# Mutants of a nanobody against 2-C-methyl-D-erythritol 4-phosphate cytidylyltransferase

The target is 2-C-methyl-D-erythritol 4-phosphate cytidylyltransferase: MDYQVVVLAAGQGRRMGAGENKVLLDLAGAPVIVHTLRVFETDPSCKGIVLVIRDDEKEQFRALVEDYRLKKVRTFAEGGKERQESVRSGLGVIKMDQKEIVLIHDGARPFITHREIARVTEAAAESGAALLAVPVKDTIKQVADFTVERTLERKSLWAAQTPQAFRLFLIRRAHQESLETHFMGTDDVSLVEQMGLPVKIVEGSYRNIKLTTPEDLVIAQTFLQRGEE

The starting nanobody, numbered sequentially rather than by an antibody scheme: EVQLVESGGGLVQPGGSLTLSCAASGSTSNILMMAWYRQAPGKKRELVAGILDSGYLLYMDSVKGRFTISRDNAKNSVYLQMNSLRAEDTAVYYCAAMAPLPDNPGITPLYWGQGTLVTVSS

Predicted complex (target, then binder):
């Protein structure tokens, strides 16, 4: 099942100031984003990558794409203040049939596999929208003002991951409606949910972590030593 | 452009049945989804049931098992069989279609019918 992917590398709509973009941190001799992009570069089903970046990092990313020979990176798009705006920017530059599949993926998730990509892509081709997710392991408390209001029923709770996959026409329509209603979701599928459309879950892997802290890099190095199975 | 014409609404007693019909005309070869929405007084319009060009069926939870969406591709029509009707199903029902604009296929508007009133009352 062929697809194109929007990969987010702009810091989720928030500037990191003069500090570092986490996806540019070194992981086993290459920036985190390179590990992520290689998964798509080596996937025969991936027909193109749109890389969403901060404008002030454009030269850095252009050099990186050339140095690591990431030929499927076809277009750069400029990120916005929020993750949703960054995604909309990436979707705006894709050239493909409206029936075809687009994936949206966090640049800080280098451990997704071709198998997981294929499964979520197939689900979206049929149902219109799907995401990778894993069952929540921890007990989850709903809290107000540092006081527990209730314990949520964990059996029905799943932690959302990326890729999140869509028929292009659906996610584009969802973004257009979100502008009209001023809706801000926490992930990509929430925009489709807001239109009243169902979204399919595809079970992912607990290895598909998002690298957001220095501790995550230690874990990531351990995953690389054992390889992708 | 797509034009949609609904029919089949009316007054029915609780527990009764109705079939809604929606005929599509115009540029129908590009329709990606057909759906039924409803709007009760004072409420937002909500999706009731839909069918994608893949044949995948969509239902809101409250109608699942009672309503069935189907289509007839030869007639470019979609149907909503509504069984076991309840007072809370009272609403104006709208047929909708999602299709790309021929001259700007990056835009996929929703086309709407005029609506047909369903009243469930004893």
């Amino acid at each position: 099942m062929d697809y194109q992917v929007v990969v987010l590398a702009a810091g989720q709509g928030r500037r990191m100031g003069a500090g570092e973009n986490k996806v540019l941190l070194d992981l086993a001799g290459a920036p985190v984003i390179v590990h992520t992009l290689r998964v798509f570069e080596t996937d025969p089903s991936c027909k193109g990558i749109v890389l969403v970046i901060r404008d002030d990092e454009k030269e850095q990313f252009r050099a990186l794409v050339e140095d690591y020979r990431l030929k499927k990176v076809r277009t750069f798009a400029e990120g916005g203040k929020e993750r949703q705006e960054s995604v909309r920017s990436g979707l705006g530059v894709i050239k493909m049939d409206q029936k075809e599949i687009v994936l949206i993926h966090d640049g800080a998730r280098p451990f997704i596999t071709h198998r997981e990509i294929a499964r979520v892509t197939e689900a979206a081709a049929e149902s219109g929208a799907a995401l990778l997710a894993v069952p929540v392991k921890d007990t989850i408390k709903q809290v107000a003002d540092f006081t527990v209001e209730r314990t949520l029923e964990r059996k029905s709770l799943w932690a959302a991951q990326t890729p999140q996959a869509f028929r292009l026409f659906l996610i584009r329509r969802a973004h257009q409606e979100s502008l009209e209603t001023h809706f801000m979701g926490t992930d990509d599928v929430s925009l489709v949910e807001q239109m009243g459309l169902p979204v399919k879950i595809v079970e992912g892997s607990y290895r598909n972590i998002k690298l957001t802290t220095p501790e995550d890099l230690v874990i990531a190095q351990t995953f690389l030593q054992r390889g992708e199975e | 452009e797509v034009q949609l014409v609904e029919s089949g609404g009316g007054l029915v007693q609780p527990g009764g049945s109705l079939t809604l019909s929606c005929a599509a005309s115009g540029s129908t070869s590009n329709i990606l989804m057909m759906a039924w929405y409803r709007q009760a007084p004072g409420k937002k319009r909500e999706l009731v049931a839909g069918i994608l060009d893949s044949g995948y069926l969509l239902y809101m939870d409250s109608v699942k098992g009672r309503f069935t969406i189907s289509r007839d591709n030869a007639k470019n029509s979609v149907y909503l069989q509504m069984n076991s009707l309840r007072a809370e199903d009272t609403a104006v029902y709208y047929c909708a279609a999602m299709a790309p604009l021929p001259d700007n296929p990056g835009i996929t508007p929703l086309y709407w019918g005029q609506g047909t009133l369903v009243t469930v009352s004893s």

Every structure and outcome here is a model's prediction, and none comes from experiment.

## CDR1 and its neighbouring loops

The starting design is the first template. The mutation p.Leu32Asp replaces a CDR1 leucine that rests against the target's Lys99 and Phe169. The mutant is predicted to form a less tight complex than the template, which is kept. Asp32 reaches the same residues, and the binder's Asp53 gains a salt bridge to target Lys99. That gain apparently does not repay the cost of placing a charge against an aromatic ring.

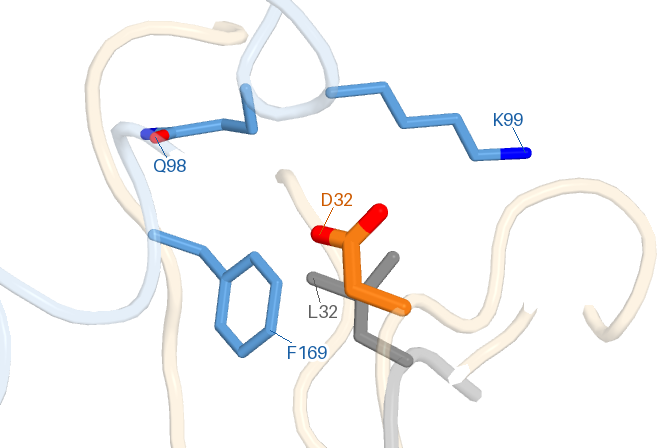
The p.Leu32Asp site, with the old side chain in gray, the new one in orange and target Gln98, Lys99 and Phe169 in blue. Here and below, any dashes link polar atoms that lie close in one sampled model; some don't hold up in repeat predictions, and the text doesn't count them.

The mutant p.Leu32Met/p.Asp53Arg changes the same leucine along with a CDR2 aspartate that forms a salt bridge with target Arg167. It is predicted to bind the target far worse. The model cannot place this binder reliably, so its contacts are unknown. Repulsion between Arg53 and the target's arginine is plausible, although the mutations cannot be judged separately.

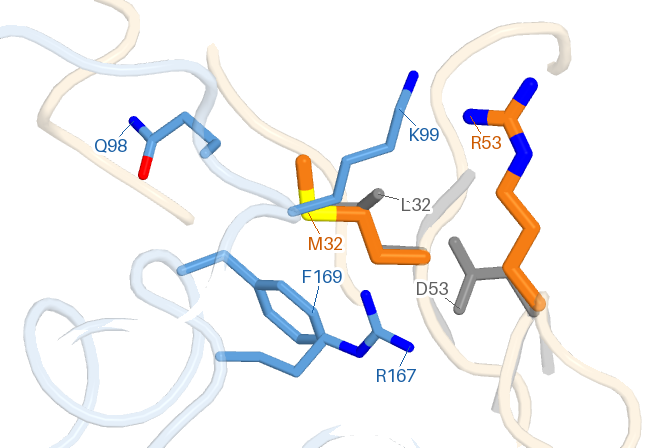
The p.Leu32Met/p.Asp53Arg sites with target Gln98, Lys99, Arg167 and Phe169.

In p.Leu52Val/p.Asp53Ile, that aspartate is replaced together with Leu52, which lies against target Ser127. Computationally, this binder compares very unfavorably with the template. No dependable binding geometry emerges. Isoleucine cannot form a salt bridge and valine has less reach than leucine, so either mutation could be responsible.

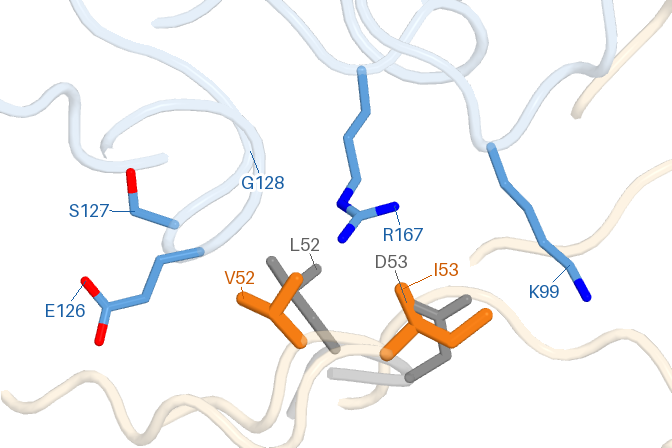
The p.Leu52Val/p.Asp53Ile sites with target Lys99, Glu126, Ser127, Gly128 and Arg167.

The mutant p.Asp53Lys/p.Gly106His again alters the partner of target Arg167, this time with a CDR3 glycine whose backbone hydrogen-bonds to target Gln98. It is modelled as a much weaker binder than the template, and its position on the target is uncertain. Histidine may disturb the loop, but all the mutants lacking Asp53 fare badly, which suggests that the acid matters without proving it.

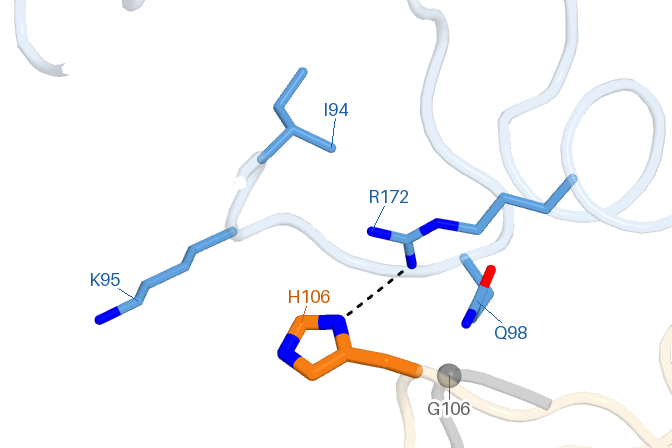
The p.Gly106His site with target Ile94, Lys95, Gln98 and Arg172.

The mutant p.Leu32Phe/p.Leu58Met exchanges the leucine beside target Lys99 and Phe169, and a CDR2 leucine that touches target Pro198. Judged against the template, its predicted hold on the target is firmer, and it becomes the new template. The earlier contacts persist, while Phe32 extends to target Gln98 and Met58 to target Leu197. The binder's Asn30 also gains a hydrogen bond to target Lys99. Broader packing probably helps, though neither mutation can be credited alone.

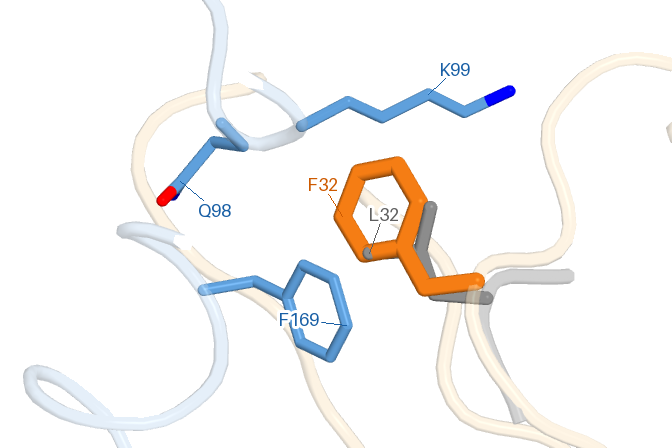
The p.Leu32Phe site with target Gln98, Lys99 and Phe169.

## CDR2 and the target helix at Ala125 to Ser127

In p.Leu52His/p.Thr108Ser, the leucine on target Ser127 changes along with a CDR3 threonine that only grazes target Gln98, Phe169 and Arg173. The mutant's computed affinity appears far lower than the template's. The model offers no trustworthy arrangement of the complex. A polar ring may fit poorly at position 52, but an effect of Ser108 cannot be excluded.

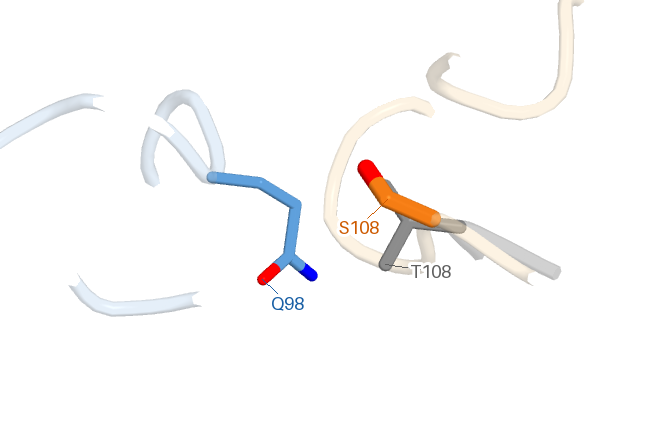
The p.Thr108Ser site with target Gln98, showing the old binder laid onto the new pose.

The mutation p.Tyr56Phe removes the hydroxyl from a ring that lies over target Glu126 and Ser127. The modelled complex is about as tight as the template's, and Tyr56 stays. Phenylalanine covers the same residues, which suggests that the hydroxyl contributes little.

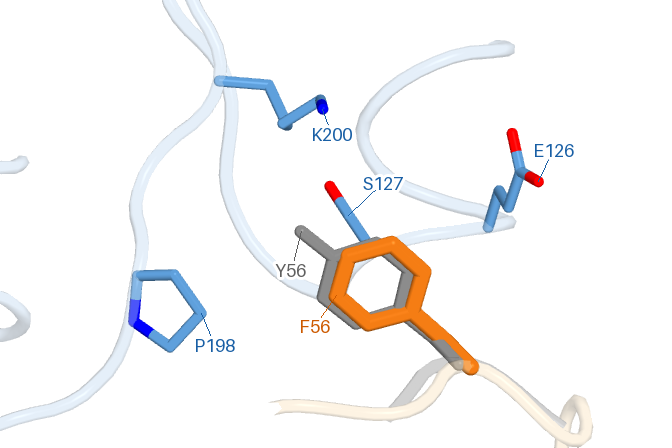
The p.Tyr56Phe site with target Glu126, Ser127, Pro198 and Lys200.

The mutation p.Ser54Asn replaces a serine that hydrogen-bonds to the backbone of target Glu126. This mutant is predicted to bind the target better and is carried forward as the template. Asn54 bonds to the target backbone at both Ala125 and Glu126, and the binder's Thr108 gains a hydrogen bond to target Gln98. The amide probably reaches backbone groups on this helix that the shorter serine cannot.

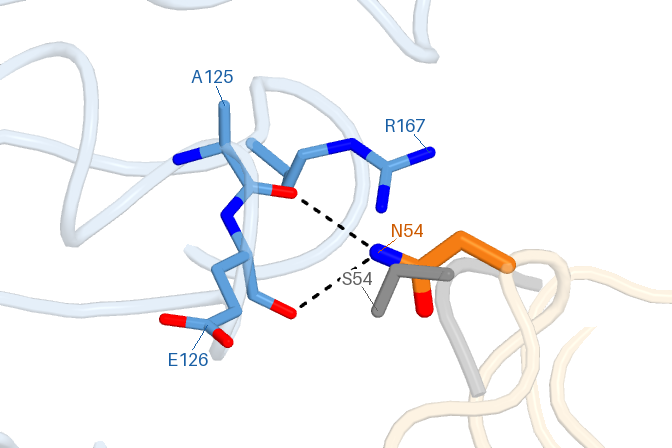
The p.Ser54Asn site with target Ala125, Glu126 and Arg167.

Next, p.Asn54Gln adds a methylene to the side chain that bonds to target Ala125 and Glu126. In the computation, this binder compares unfavorably with the template, so Asn54 remains. Gln54 keeps those backbone bonds and adds a hydrogen bond to target Arg167, so the contacts do not explain the result. One possibility is that the longer, more flexible side chain costs more to hold in place.

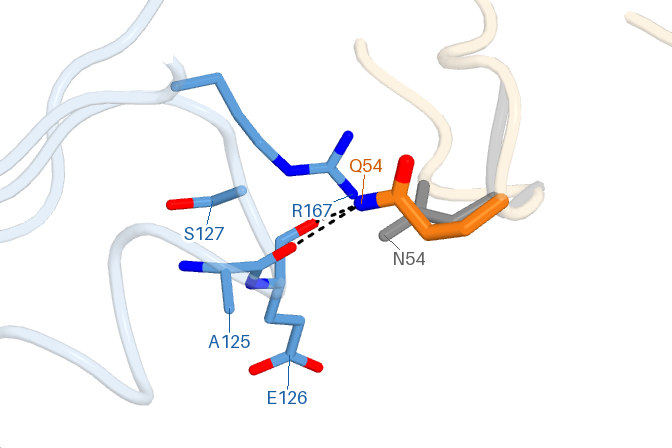
The p.Asn54Gln site with target Ala125, Glu126, Ser127 and Arg167.

The mutation p.Leu52Asn substitutes a polar residue of similar size for the leucine against target Ser127. The result is predicted to be a far weaker binder than the template. Asn52 makes only glancing contact with that serine. As a single mutation, it implies that nonpolar packing at position 52 matters even though the partner is polar, which also fits the mutants containing Val52 and His52.

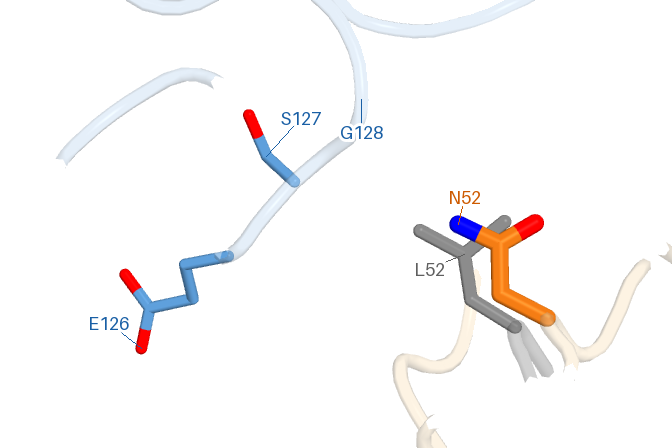
The p.Leu52Asn site with target Glu126, Ser127 and Gly128.

## CDR3 and CDR1 around the target's Phe169

The mutation p.Thr108Val swaps a hydroxyl for a methyl group in the threonine that now hydrogen-bonds to target Gln98. Relative to the template, the modelled hold on the target is firmer, and this mutant takes over as template. Val108 settles against target Phe169 and Arg173, and its backbone hydrogen-bonds to target Arg173 and Gln176. The threonine's bond is gone, as is the one from binder Asn30 to target Lys99. A small nonpolar side chain seems to seat CDR3 on the helix well enough to outweigh those losses.

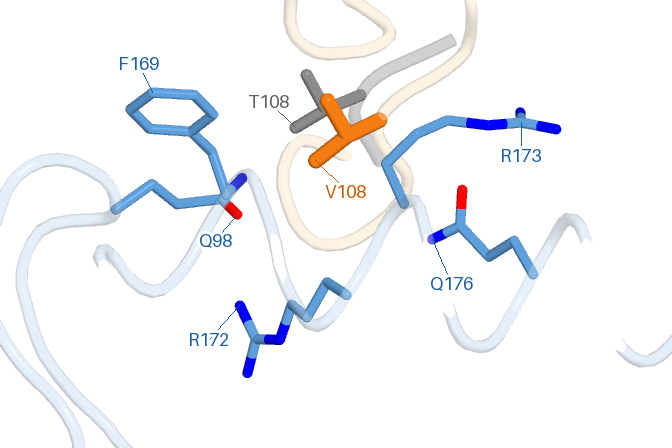
The p.Thr108Val site with target Gln98, Phe169, Arg172, Arg173 and Gln176.

In CDR1, p.Phe32Pro replaces the ring that contacts target Gln98, Lys99 and Phe169. The predicted affinity is much lower than the template's. Pro32 still meets Lys99 and Phe169 but no longer Gln98, which binder Pro100 now touches. The binder also loses the backbone bond from Pro105 to target Gln98, the packing of Asp53 against target Lys99 and that of Met98 against target Leu170. Proline's constrained backbone and smaller bulk may shift the adjoining loops.

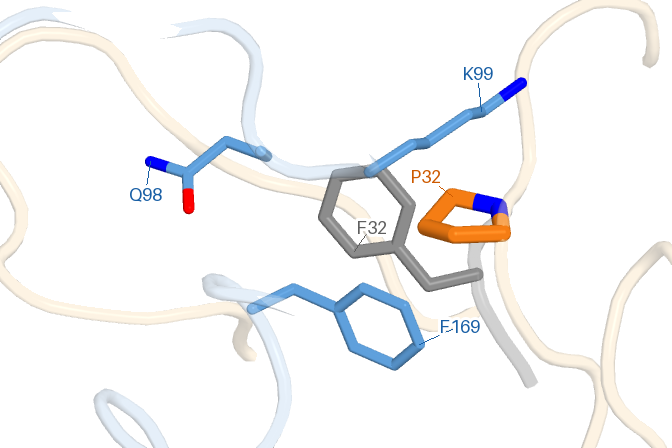
The p.Phe32Pro site with target Gln98, Lys99 and Phe169.

The mutation p.Leu110Glu puts an acid in place of a CDR3 leucine that by now only brushes target Arg173. The complex is expected to be less tight than the template's. Glu110 forms a salt bridge with that arginine, and the backbone of binder Gly106 bonds to target Gln98. However, Val108 loses its packing against target Arg173 and its backbone bonds to Arg173 and Gln176. The new charge pair appears to displace more valuable interactions.

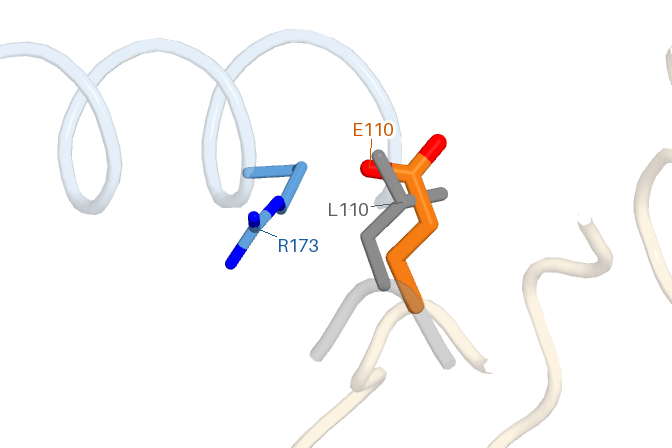
The p.Leu110Glu site with target Arg173.

With p.Val108Tyr, an aromatic residue replaces the valine that lies on target Phe169 and Arg173 and bonds through its backbone to Arg173 and Gln176. The mutant is predicted to bind far worse than the template. Tyr108 hydrogen-bonds to target Gln98 and contacts Gln98, Phe169 and Arg172. Its backbone keeps the bond to Arg173 but not to Gln176, and binder Pro105 loses its backbone bond to Gln98. The ring is probably too large for the valine's niche.

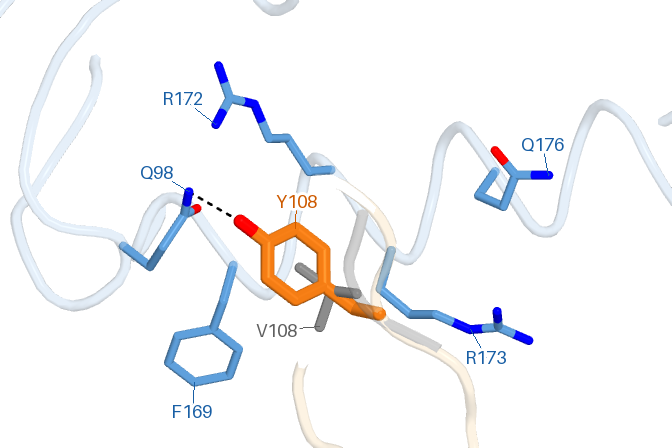
The p.Val108Tyr site with target Gln98, Phe169, Arg172, Arg173 and Gln176.

The mutation p.Phe32Leu restores the starting residue where phenylalanine contacts target Gln98, Lys99 and Phe169. Computationally, this mutant binds comparably to the template, which retains Phe32. Leucine touches the same residues. Binder Met33 and Pro100 gain contact with target Phe169 and Gln98 respectively, and the Pro105 backbone bonds to target Arg172. Meanwhile, Asp53 loses its packing and salt bridge with target Lys99, and Met58 leaves target Leu197. These shifts seem to cancel, so an aromatic ring at position 32 appears dispensable in this background.

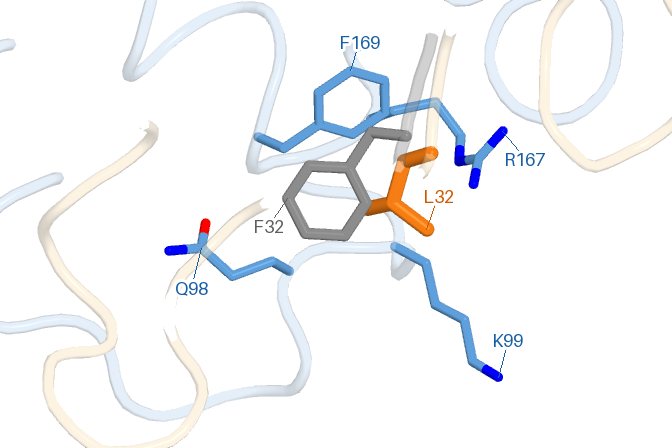
The p.Phe32Leu site with target Gln98, Lys99, Arg167 and Phe169.

## The whole interface

The best design in the series carries p.Leu32Phe/p.Ser54Asn/p.Leu58Met/p.Thr108Val. It is predicted to bind far better than the starting nanobody, and its interface is modelled with confidence.

Its sequence: EVQLVESGGGLVQPGGSLTLSCAASGSTSNIFMMAWYRQAPGKKRELVAGILDNGYLMYMDSVKGRFTISRDNAKNSVYLQMNSLRAEDTAVYYCAAMAPLPDNPGIVPLYWGQGTLVTVSS

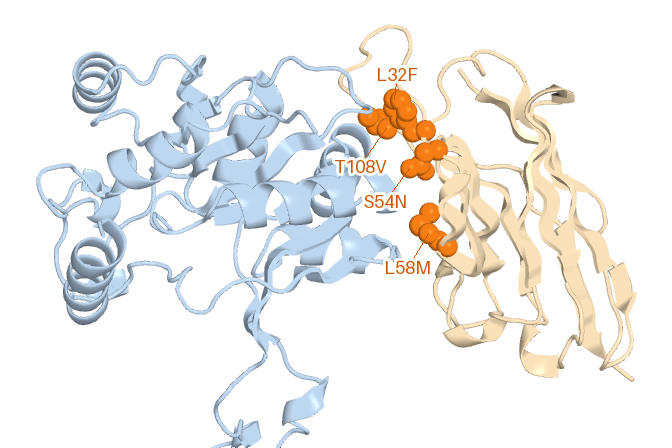
The final complex, with the target in pale blue, the binder in pale orange and the side chains that differ from the start as orange spheres.

The predictions favor a binder that surrounds the target's Phe169 with nonpolar side chains: phenylalanine or leucine at position 32 and a compact valine at 108, whose backbone bonds to target Arg173 and Gln176. Binder Met98 shares this patch, while Met33, Leu47 and Met58 cover target Leu197, though none of these is tested alone.

In CDR2, they favor leucine at 52 against target Ser127, asparagine at 54 for the helix backbone, and either tyrosine or phenylalanine at 56. Aspartate at 53, paired with target Lys99 and Arg167, appears worth keeping, although the evidence comes only from double mutants.

They disfavor aspartate or proline at 32, a polar residue at 52, the longer amide at 54, a bulky ring at 108 and glutamate at 110. An added hydrogen bond or salt bridge does not by itself improve predicted binding to this target, particularly when it unsettles the CDR3 contacts.